The nanobody described here covered a patch of protein adenylyltransferase made of helices, a short strand and the loops around them. This surface mixed aliphatic and aromatic side chains with polar and charged ones.

Target sequence: MTIPHIAIPRNKIVEFCRKWQIRELALFGSVLRDDFRPDSDIDVLVTFREEAKHTLFDLVHMEKELKEIFGREVDIVSRRGIESSRNYIRRNAILSSAEAVYAA

Starting nanobody sequence: EVQLVESGGGLVQPGRSLTLSCAASGFTLSNYIMGWYRQAPGKQRELVAAIRGSKADYADSVKGRFTISRDNAKNSIYLQMNSLRPEDTALYYCAAVFEVGSLKKYWGQGTQVTVSS

A model of the two together, with the target as the first chain:
Amino acid sequence: MTIPHIAIPRNKIVEFCRKWQIRELALFGSVLRDDFRPDSDIDVLVTFREEAKHTLFDLVHMEKELKEIFGREVDIVSRRGIESSRNYIRRNAILSSAEAVYAA
Amino acid sequence: EVQLVESGGGLVQPGRSLTLSCAASGFTLSNYIMGWYRQAPGKQRELVAAIRGSKADYADSVKGRFTISRDNAKNSIYLQMNSLRPEDTALYYCAAVFEVGSLKKYWGQGTQVTVSS
């Protein structure tokens, strides 16, 4: 799979997903669209394995590691979180447009 | 609108204690992961304590000295800071992260803690 606005460092993504018990990692938002800017954040949708029990400290570490991997700020959204969202328009837009870059 | 208001900072001598408070409005704590960050002069903001439900977690630098707690009736979280050291000097921020949907962070204005002889 190819994301047109950024290079995907696949080895680093695989290591990250294994470390953090991630079953699927996808990109969504402006990185997939023409309005992506050089200073835009990367929007990441993660699906955790069922046994994962991450805390806020873990989420902070994940964001820092992804920032190092992509070289820019990253916003992480969990699949469980967005599927529970009452914002139907945003939920449907994210789930229908996200493009996986890692799937186990 | 989500608002977080920190209080309880001050100037204290090393070895003393302070309790920080964070009052939340515009949401209920059950929907948010809460934490305390701090930012020392010239340094990046760092997470020092976090609470999710009844589970608390801490940075290594404050374990055993700091305790985060939650009072749902007052829609507030607290940070009990014991055995304060000069390196704990910082602007302390309350933060909330909405666990449903986005991980967007909401911040308070901060409360200054200064630990000096």

All structures and binding effects below were predicted by computation, and none was measured. Residues are numbered sequentially along each chain, without an antibody numbering scheme. Each variant was built on the running best and compared with it, beginning with the starting nanobody, which could not be placed reliably on the target.

## Variant 1: position 102

On this prediction, changing serine 102 to threonine in CDR3 made binding essentially no different. The serine's contacts were unknown, whereas the threonine, larger by a methyl group, was modelled against target Asp75. That contact brought no evident advantage, and the mutation was not kept.

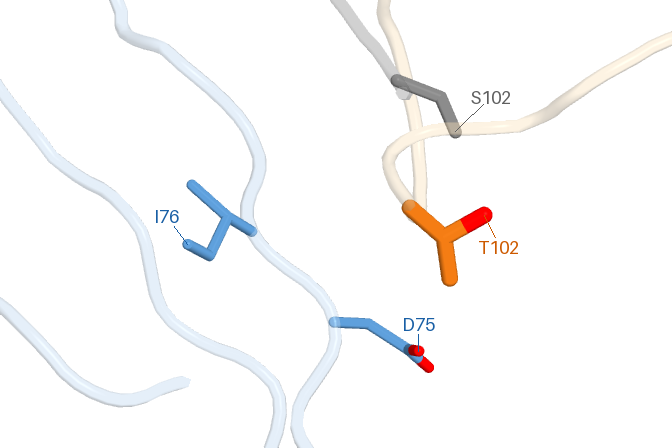
Serine 102 to threonine near target Asp75 and Ile76, with the old binder laid onto the new pose, the old side chain gray, the new one orange and target residues blue. Only one of the repeated predictions is pictured each time, with dashes for its possible hydrogen bonds; the text follows the consensus of the predictions, so the two can differ.

## Variant 2: positions 97 and 105

When valine 97 to tyrosine and lysine 105 to arginine were introduced in CDR3, the prediction was steady binding. The first added an aromatic ring and the second conserved a positive charge. The binder's placement stayed too uncertain to assign contacts, and both were dropped.

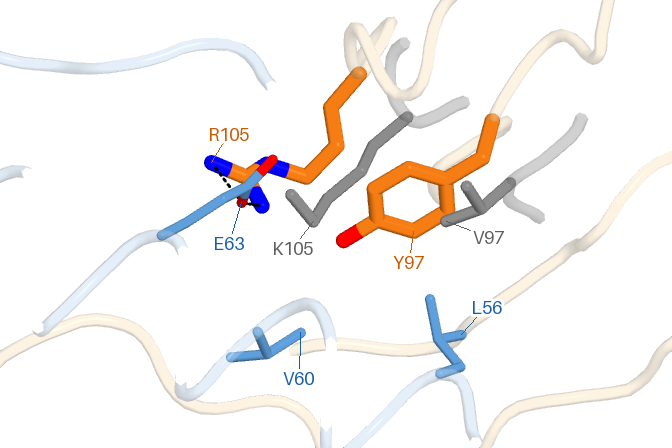
Valine 97 to tyrosine and lysine 105 to arginine, with target Leu56, Val60 and Glu63.

## Variant 3: position 103

Modelling leucine 103 to isoleucine in CDR3 suggested unchanged binding to the target. The exchange moved a branch while preserving size and hydrophobicity. Neither version had a dependable pose, and leucine stayed.

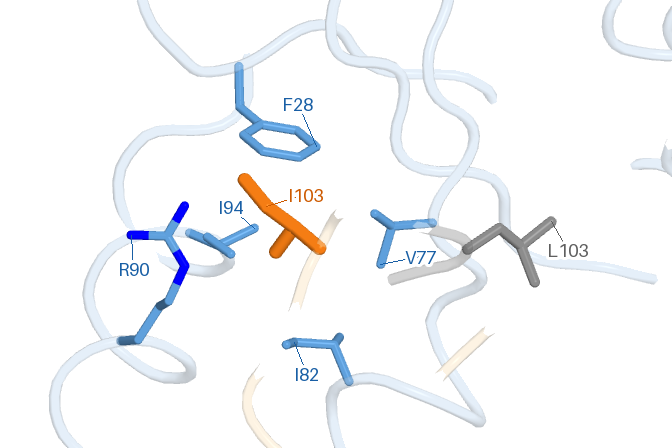
Leucine 103 to isoleucine, overlaid on the new pose near target Phe28, Val77, Ile82, Arg90 and Ile94.

## Variant 4: positions 35 and 100

With glycine 35 to arginine in CDR1 and valine 100 to leucine in CDR3, predicted binding held steady. Both side chains grew, but the complex remained poorly defined, so the result said little about the room available at either position. Neither was retained.

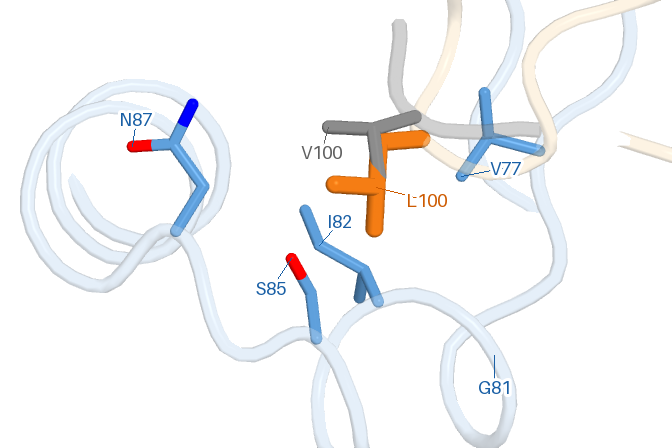
Valine 100 to leucine, overlaid on the new pose near target Val77, Gly81, Ile82, Ser85 and Asn87.

## Variant 5: position 57

Aspartate 57 to valine in CDR2 seemed to diminish predicted affinity. A carboxylate gave way to a branched hydrocarbon, but without a trustworthy pose the loss could not be traced to a contact. The starting nanobody remained the running best.

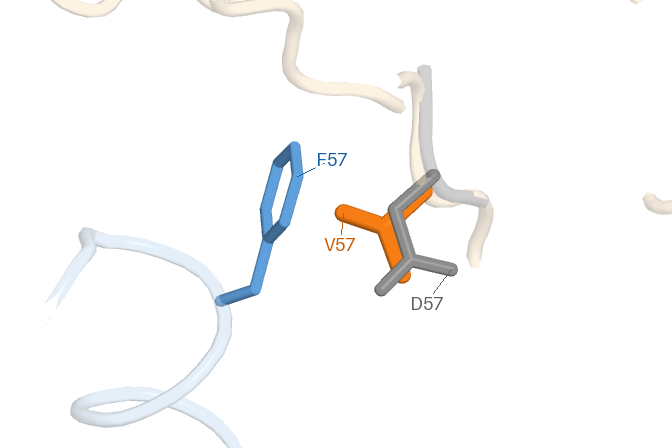
Aspartate 57 to valine, overlaid on the new pose beside target Phe57.

## Variant 6: position 34

The computed consequence of methionine 34 to isoleucine in CDR1 was greatly strengthened binding. The binder now had a defined pose, yet its Ile34 only grazed target Leu56, too little to explain so large a gain. This position usually points into the core of a nanobody, so the less flexible, beta-branched isoleucine may have helped by supporting the binding loops. The variant became the running best.

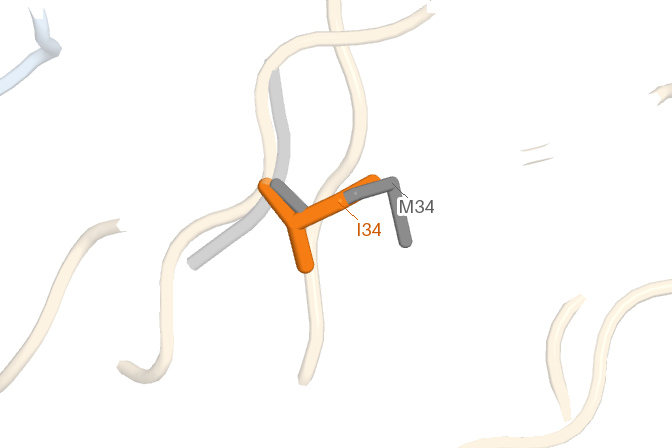
Methionine 34 to isoleucine, overlaid on the new pose, with no target residue close enough to be drawn.

## Variant 7: position 104

On this prediction, lysine 104 to glutamate in CDR3 made binding stronger. The lysine had made no consistent contact, whereas the glutamate lay against target Ser85 and formed a hydrogen bond with it. Binder Leu103 also came to rest on that serine. A carboxylate is a good hydrogen-bond acceptor, and its negative charge may also have suited a target loop bearing Arg86. Glu104 joined Ile34 in the running best.

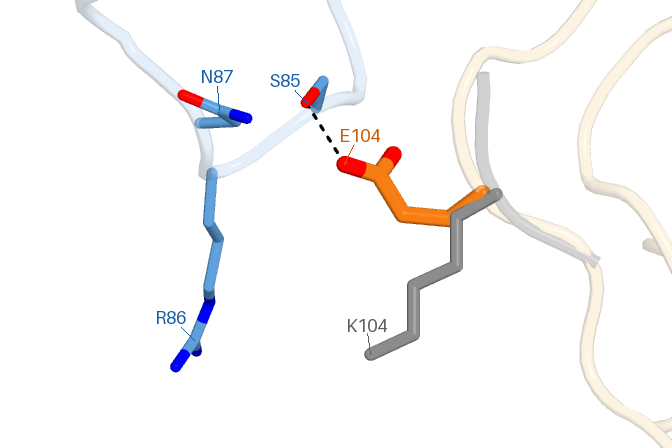
Lysine 104 to glutamate beside target Ser85, Arg86 and Asn87.

## Variant 8: positions 34 and 103

When isoleucine 34 to leucine and leucine 103 to asparagine were introduced, the model showed looser binding. Either residue at position 34 merely brushed target Leu56. Binder Leu103, however, had nestled among target Val77, Ile82, Ser85 and Arg90, while asparagine kept only a glancing contact with Arg90. Binder Ala50 also left target Phe57, although binder Ile33 reached target Thr55 and binder Glu104 gained a hydrogen bond to the backbone of target Arg86.

Placing a polar amide in a largely hydrophobic site was the likelier cause, but the two mutations were not tested separately. Both were discarded.

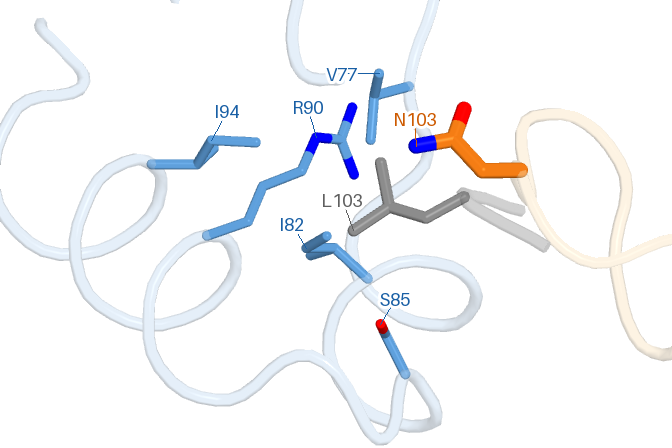
Leucine 103 to asparagine among target Val77, Ile82, Ser85, Arg90 and Ile94.

## Variant 9: position 59

Modelling alanine 59 to tyrosine in CDR2 suggested much the same binding. The alanine already touched target Phe57, and the tyrosine met the same ring without finding another partner. Alanine was kept.

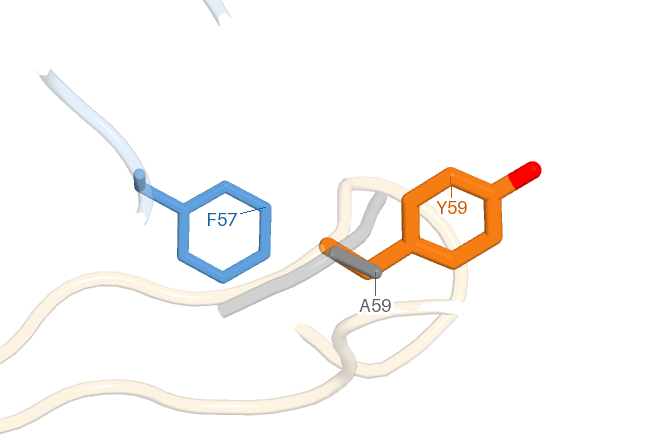
Alanine 59 to tyrosine beside target Phe57.

## Variant 10: position 101

With glycine 101 to serine in CDR3, predicted binding weakened. The glycine had formed a backbone-to-backbone hydrogen bond with Ser78 in the target strand. The serine bonded instead to the backbone of target Ile76, as did binder Ser102. Meanwhile, binder Val100 lost its contact with target Leu56 and its backbone hydrogen bond to target Ser78, and binder Leu103 parted from target Ser85.

Glycine permits conformations and close approaches that other residues resist, so adding a side chain probably pushed the loop into a poorer arrangement. The mutation was rejected.

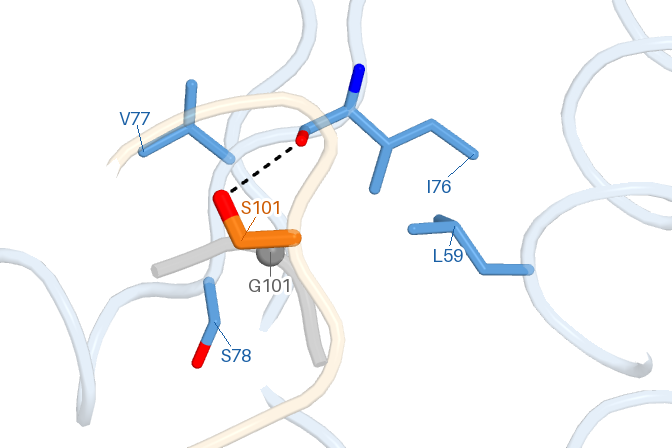
Glycine 101 to serine near target Leu59, Ile76, Val77 and Ser78.

## Variant 11: position 59

Alanine 59 to valine seemed to leave predicted affinity intact. Like alanine and tyrosine, valine rested on target Phe57, suggesting that a methyl group sufficed here and that extra bulk was merely tolerated. The running best did not change.

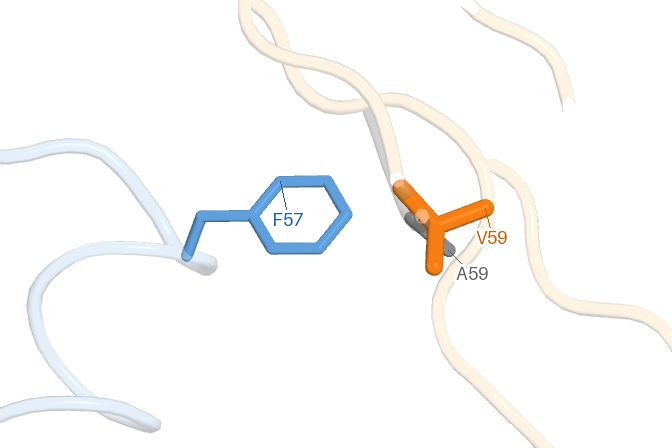
Alanine 59 to valine beside target Phe57.

## Variant 12: position 101

The modelled consequence of glycine 101 to glutamine was weakened binding. Glutamine lay against target Val77 and Ser78, and a side-chain hydrogen bond to the Ser78 backbone replaced the one from glycine's main chain. Binder Glu99 gained a hydrogen bond to target Ser78, and binder Ser102 bonded to target Glu63 and Ile76. Binder Asp57 lost its hydrogen bond to target Thr55 but also moved away from the like charge of target Asp58.

As in the serine variant, the backbone of binder Val100 let go of target Ser78. This shared loss suggested that the original main-chain pairing was worth more than the bonds replacing it. Glycine stayed.

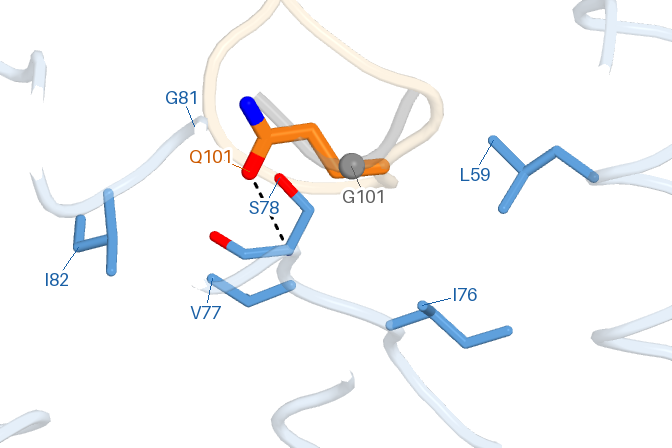
Glycine 101 to glutamine near target Leu59, Ile76, Val77, Ser78, Gly81 and Ile82.

## Variant 13: position 52

On this prediction, arginine 52 to leucine in CDR2 made binding much weaker. The arginine had stretched along target Lys53, His54 and Thr55 and formed a hydrogen bond with the His54 backbone. Leucine still touched Lys53 and His54 but lost both Thr55 and the bond. Elsewhere, binder Phe98 left target Ser84, while binder Ile33, Tyr37 and Glu99 gained contacts with target Thr55, Leu56 and Ser78, respectively.

A shorter, nonpolar side chain probably suited this polar loop less well, although the wider rearrangement may also have contributed. Arginine was retained.

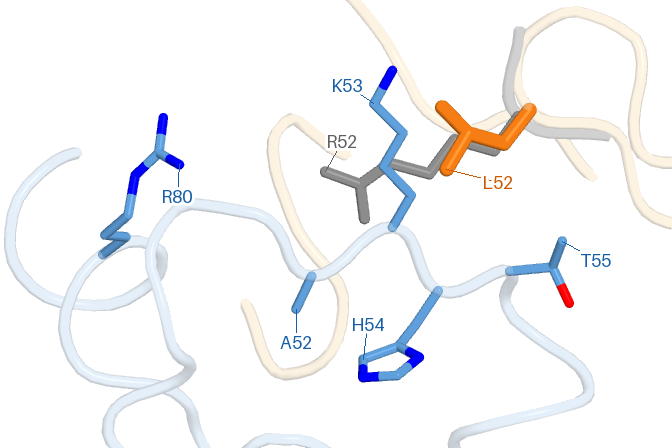
Arginine 52 to leucine near target Ala52, Lys53, His54, Thr55 and Arg80.

## Variant 14: positions 97 and 98

When valine 97 to aspartate and phenylalanine 98 to lysine were introduced in CDR3, the prediction was tighter binding. Their own partners were unchanged: position 97 still skimmed target Leu56, and position 98 still leaned on target Ser84. New packing appeared elsewhere, with binder Leu47, Ala50 and Glu99 meeting target Val60, Leu56 and Gly81, respectively. Binder Lys55 left target Thr55, and binder Arg52 lost its contact with target Lys53 and its bond to the His54 backbone, so that bond was evidently dispensable here.

The charged pair may have seated the binder more snugly against the target helices, but neither mutation could be credited alone. Both entered the running best.

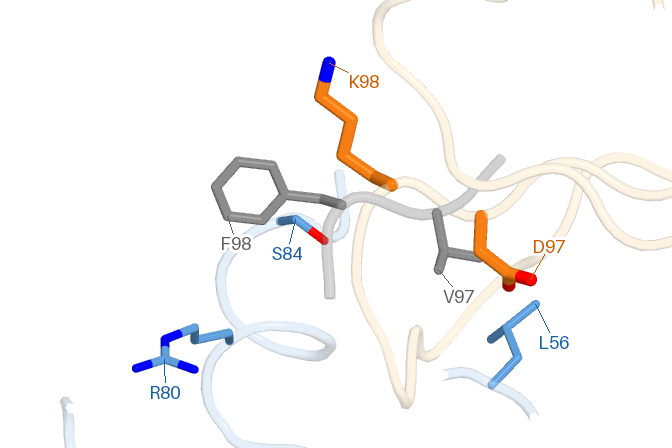
Valine 97 to aspartate and phenylalanine 98 to lysine, with target Leu56, Arg80 and Ser84.

## Variant 15: positions 56 and 100

Modelling alanine 56 to proline in CDR2 together with valine 100 to phenylalanine in CDR3 suggested far poorer binding. Binder position 56 had no lasting target contact before or after. Binder Val100 had fitted against target Thr55 and Leu59. Phenylalanine kept these partners and the backbone hydrogen bond to target Ser78, and also reached target Phe48 and His54.

The contacts alone did not explain the decline. The ring may have crowded its site, or proline may have strained CDR2. Neither was carried forward.

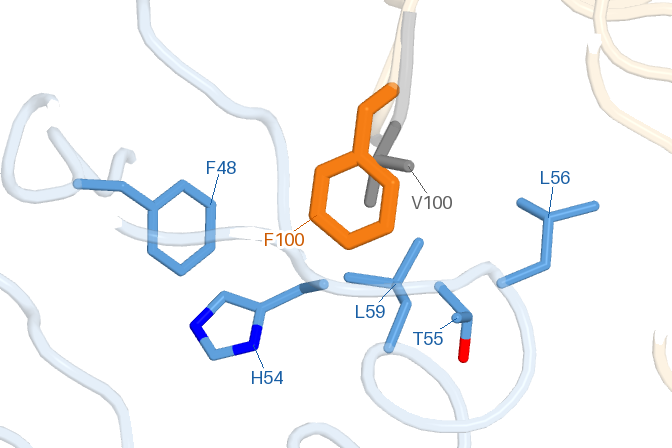
Valine 100 to phenylalanine near target Phe48, His54, Thr55, Leu56 and Leu59.

## Variant 16: positions 100 and 104

With valine 100 to phenylalanine and glutamate 104 to lysine, computed binding weakened sharply. Phenylalanine kept its contact with target Thr55 and the backbone bond to target Ser78, but exchanged target Leu59 for His54. Lysine gave up glutamate's hydrogen bond to target Ser85 and found no stable partner. Binder Leu103 shifted from target Ser85 to Ile82, and binder Ser102 met target Gly81.

Reversing the favorable mutation at position 104 probably accounted for part of the loss. Phenylalanine had now appeared in two much poorer variants, which cast suspicion on it without isolating its effect. The running best stood.

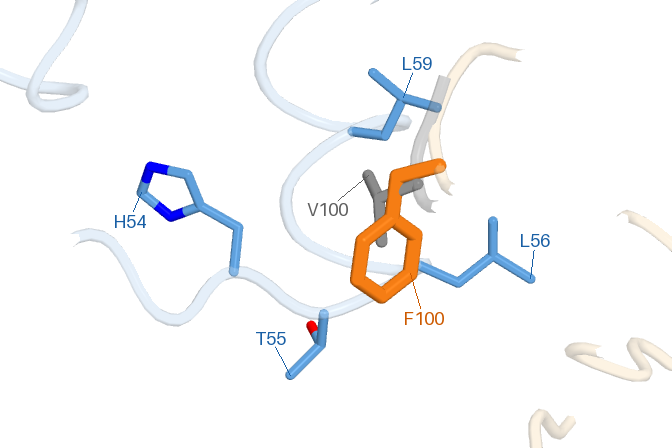
Valine 100 to phenylalanine near target His54, Thr55, Leu56 and Leu59.

## The design and its interface

Variant 14 was the best overall, carrying methionine 34 to isoleucine, valine 97 to aspartate, phenylalanine 98 to lysine and lysine 104 to glutamate. It was predicted to bind far better than the starting nanobody, and its interface was modelled with confidence.

Final nanobody sequence: EVQLVESGGGLVQPGRSLTLSCAASGFTLSNYIIGWYRQAPGKQRELVAAIRGSKADYADSVKGRFTISRDNAKNSIYLQMNSLRPEDTALYYCAADKEVGSLEKYWGQGTQVTVSS

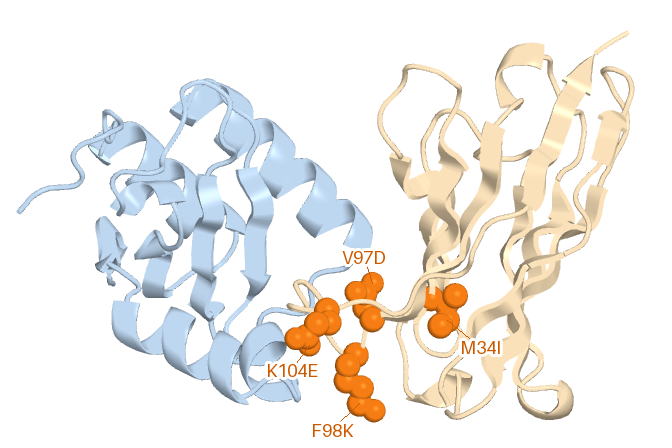
The whole final complex, with the target pale blue, the binder pale orange and the side chains that differ from the start shown as orange spheres.

The predictions favored a binder that covered the target's helical patch of Leu56, Phe57 and Val60 with mostly nonpolar side chains. Binder Ile33, framework Leu47, Ala50 and Ala59 did this, with binder Asp57 also lying against Phe57. Alanine was enough at binder position 59. Isoleucine at 34, arginine at 52, and the pair of aspartate at 97 and lysine at 98 were also preferred, for reasons that direct contacts did not fully explain.

In CDR3, the predictions favored a compact valine at 100 against target Thr55 and Leu59, followed by glycine at 101, with both backbones hydrogen-bonded to target Ser78. Binder Glu99 lay on target Arg80 and Gly81. Position 103 was well served by a hydrophobic leucine among target Val77, Ser85, Arg90 and Ile94, and position 104 by a glutamate bonded to target Ser85. The changes to avoid in the binder were a side chain at 101, leucine at 52, lysine at 104 and, on evidence from an uncertain pose, valine at 57. Phenylalanine at 100, asparagine at 103, proline at 56 and leucine at 34 were disfavored only in paired mutations, so their individual costs remained unknown.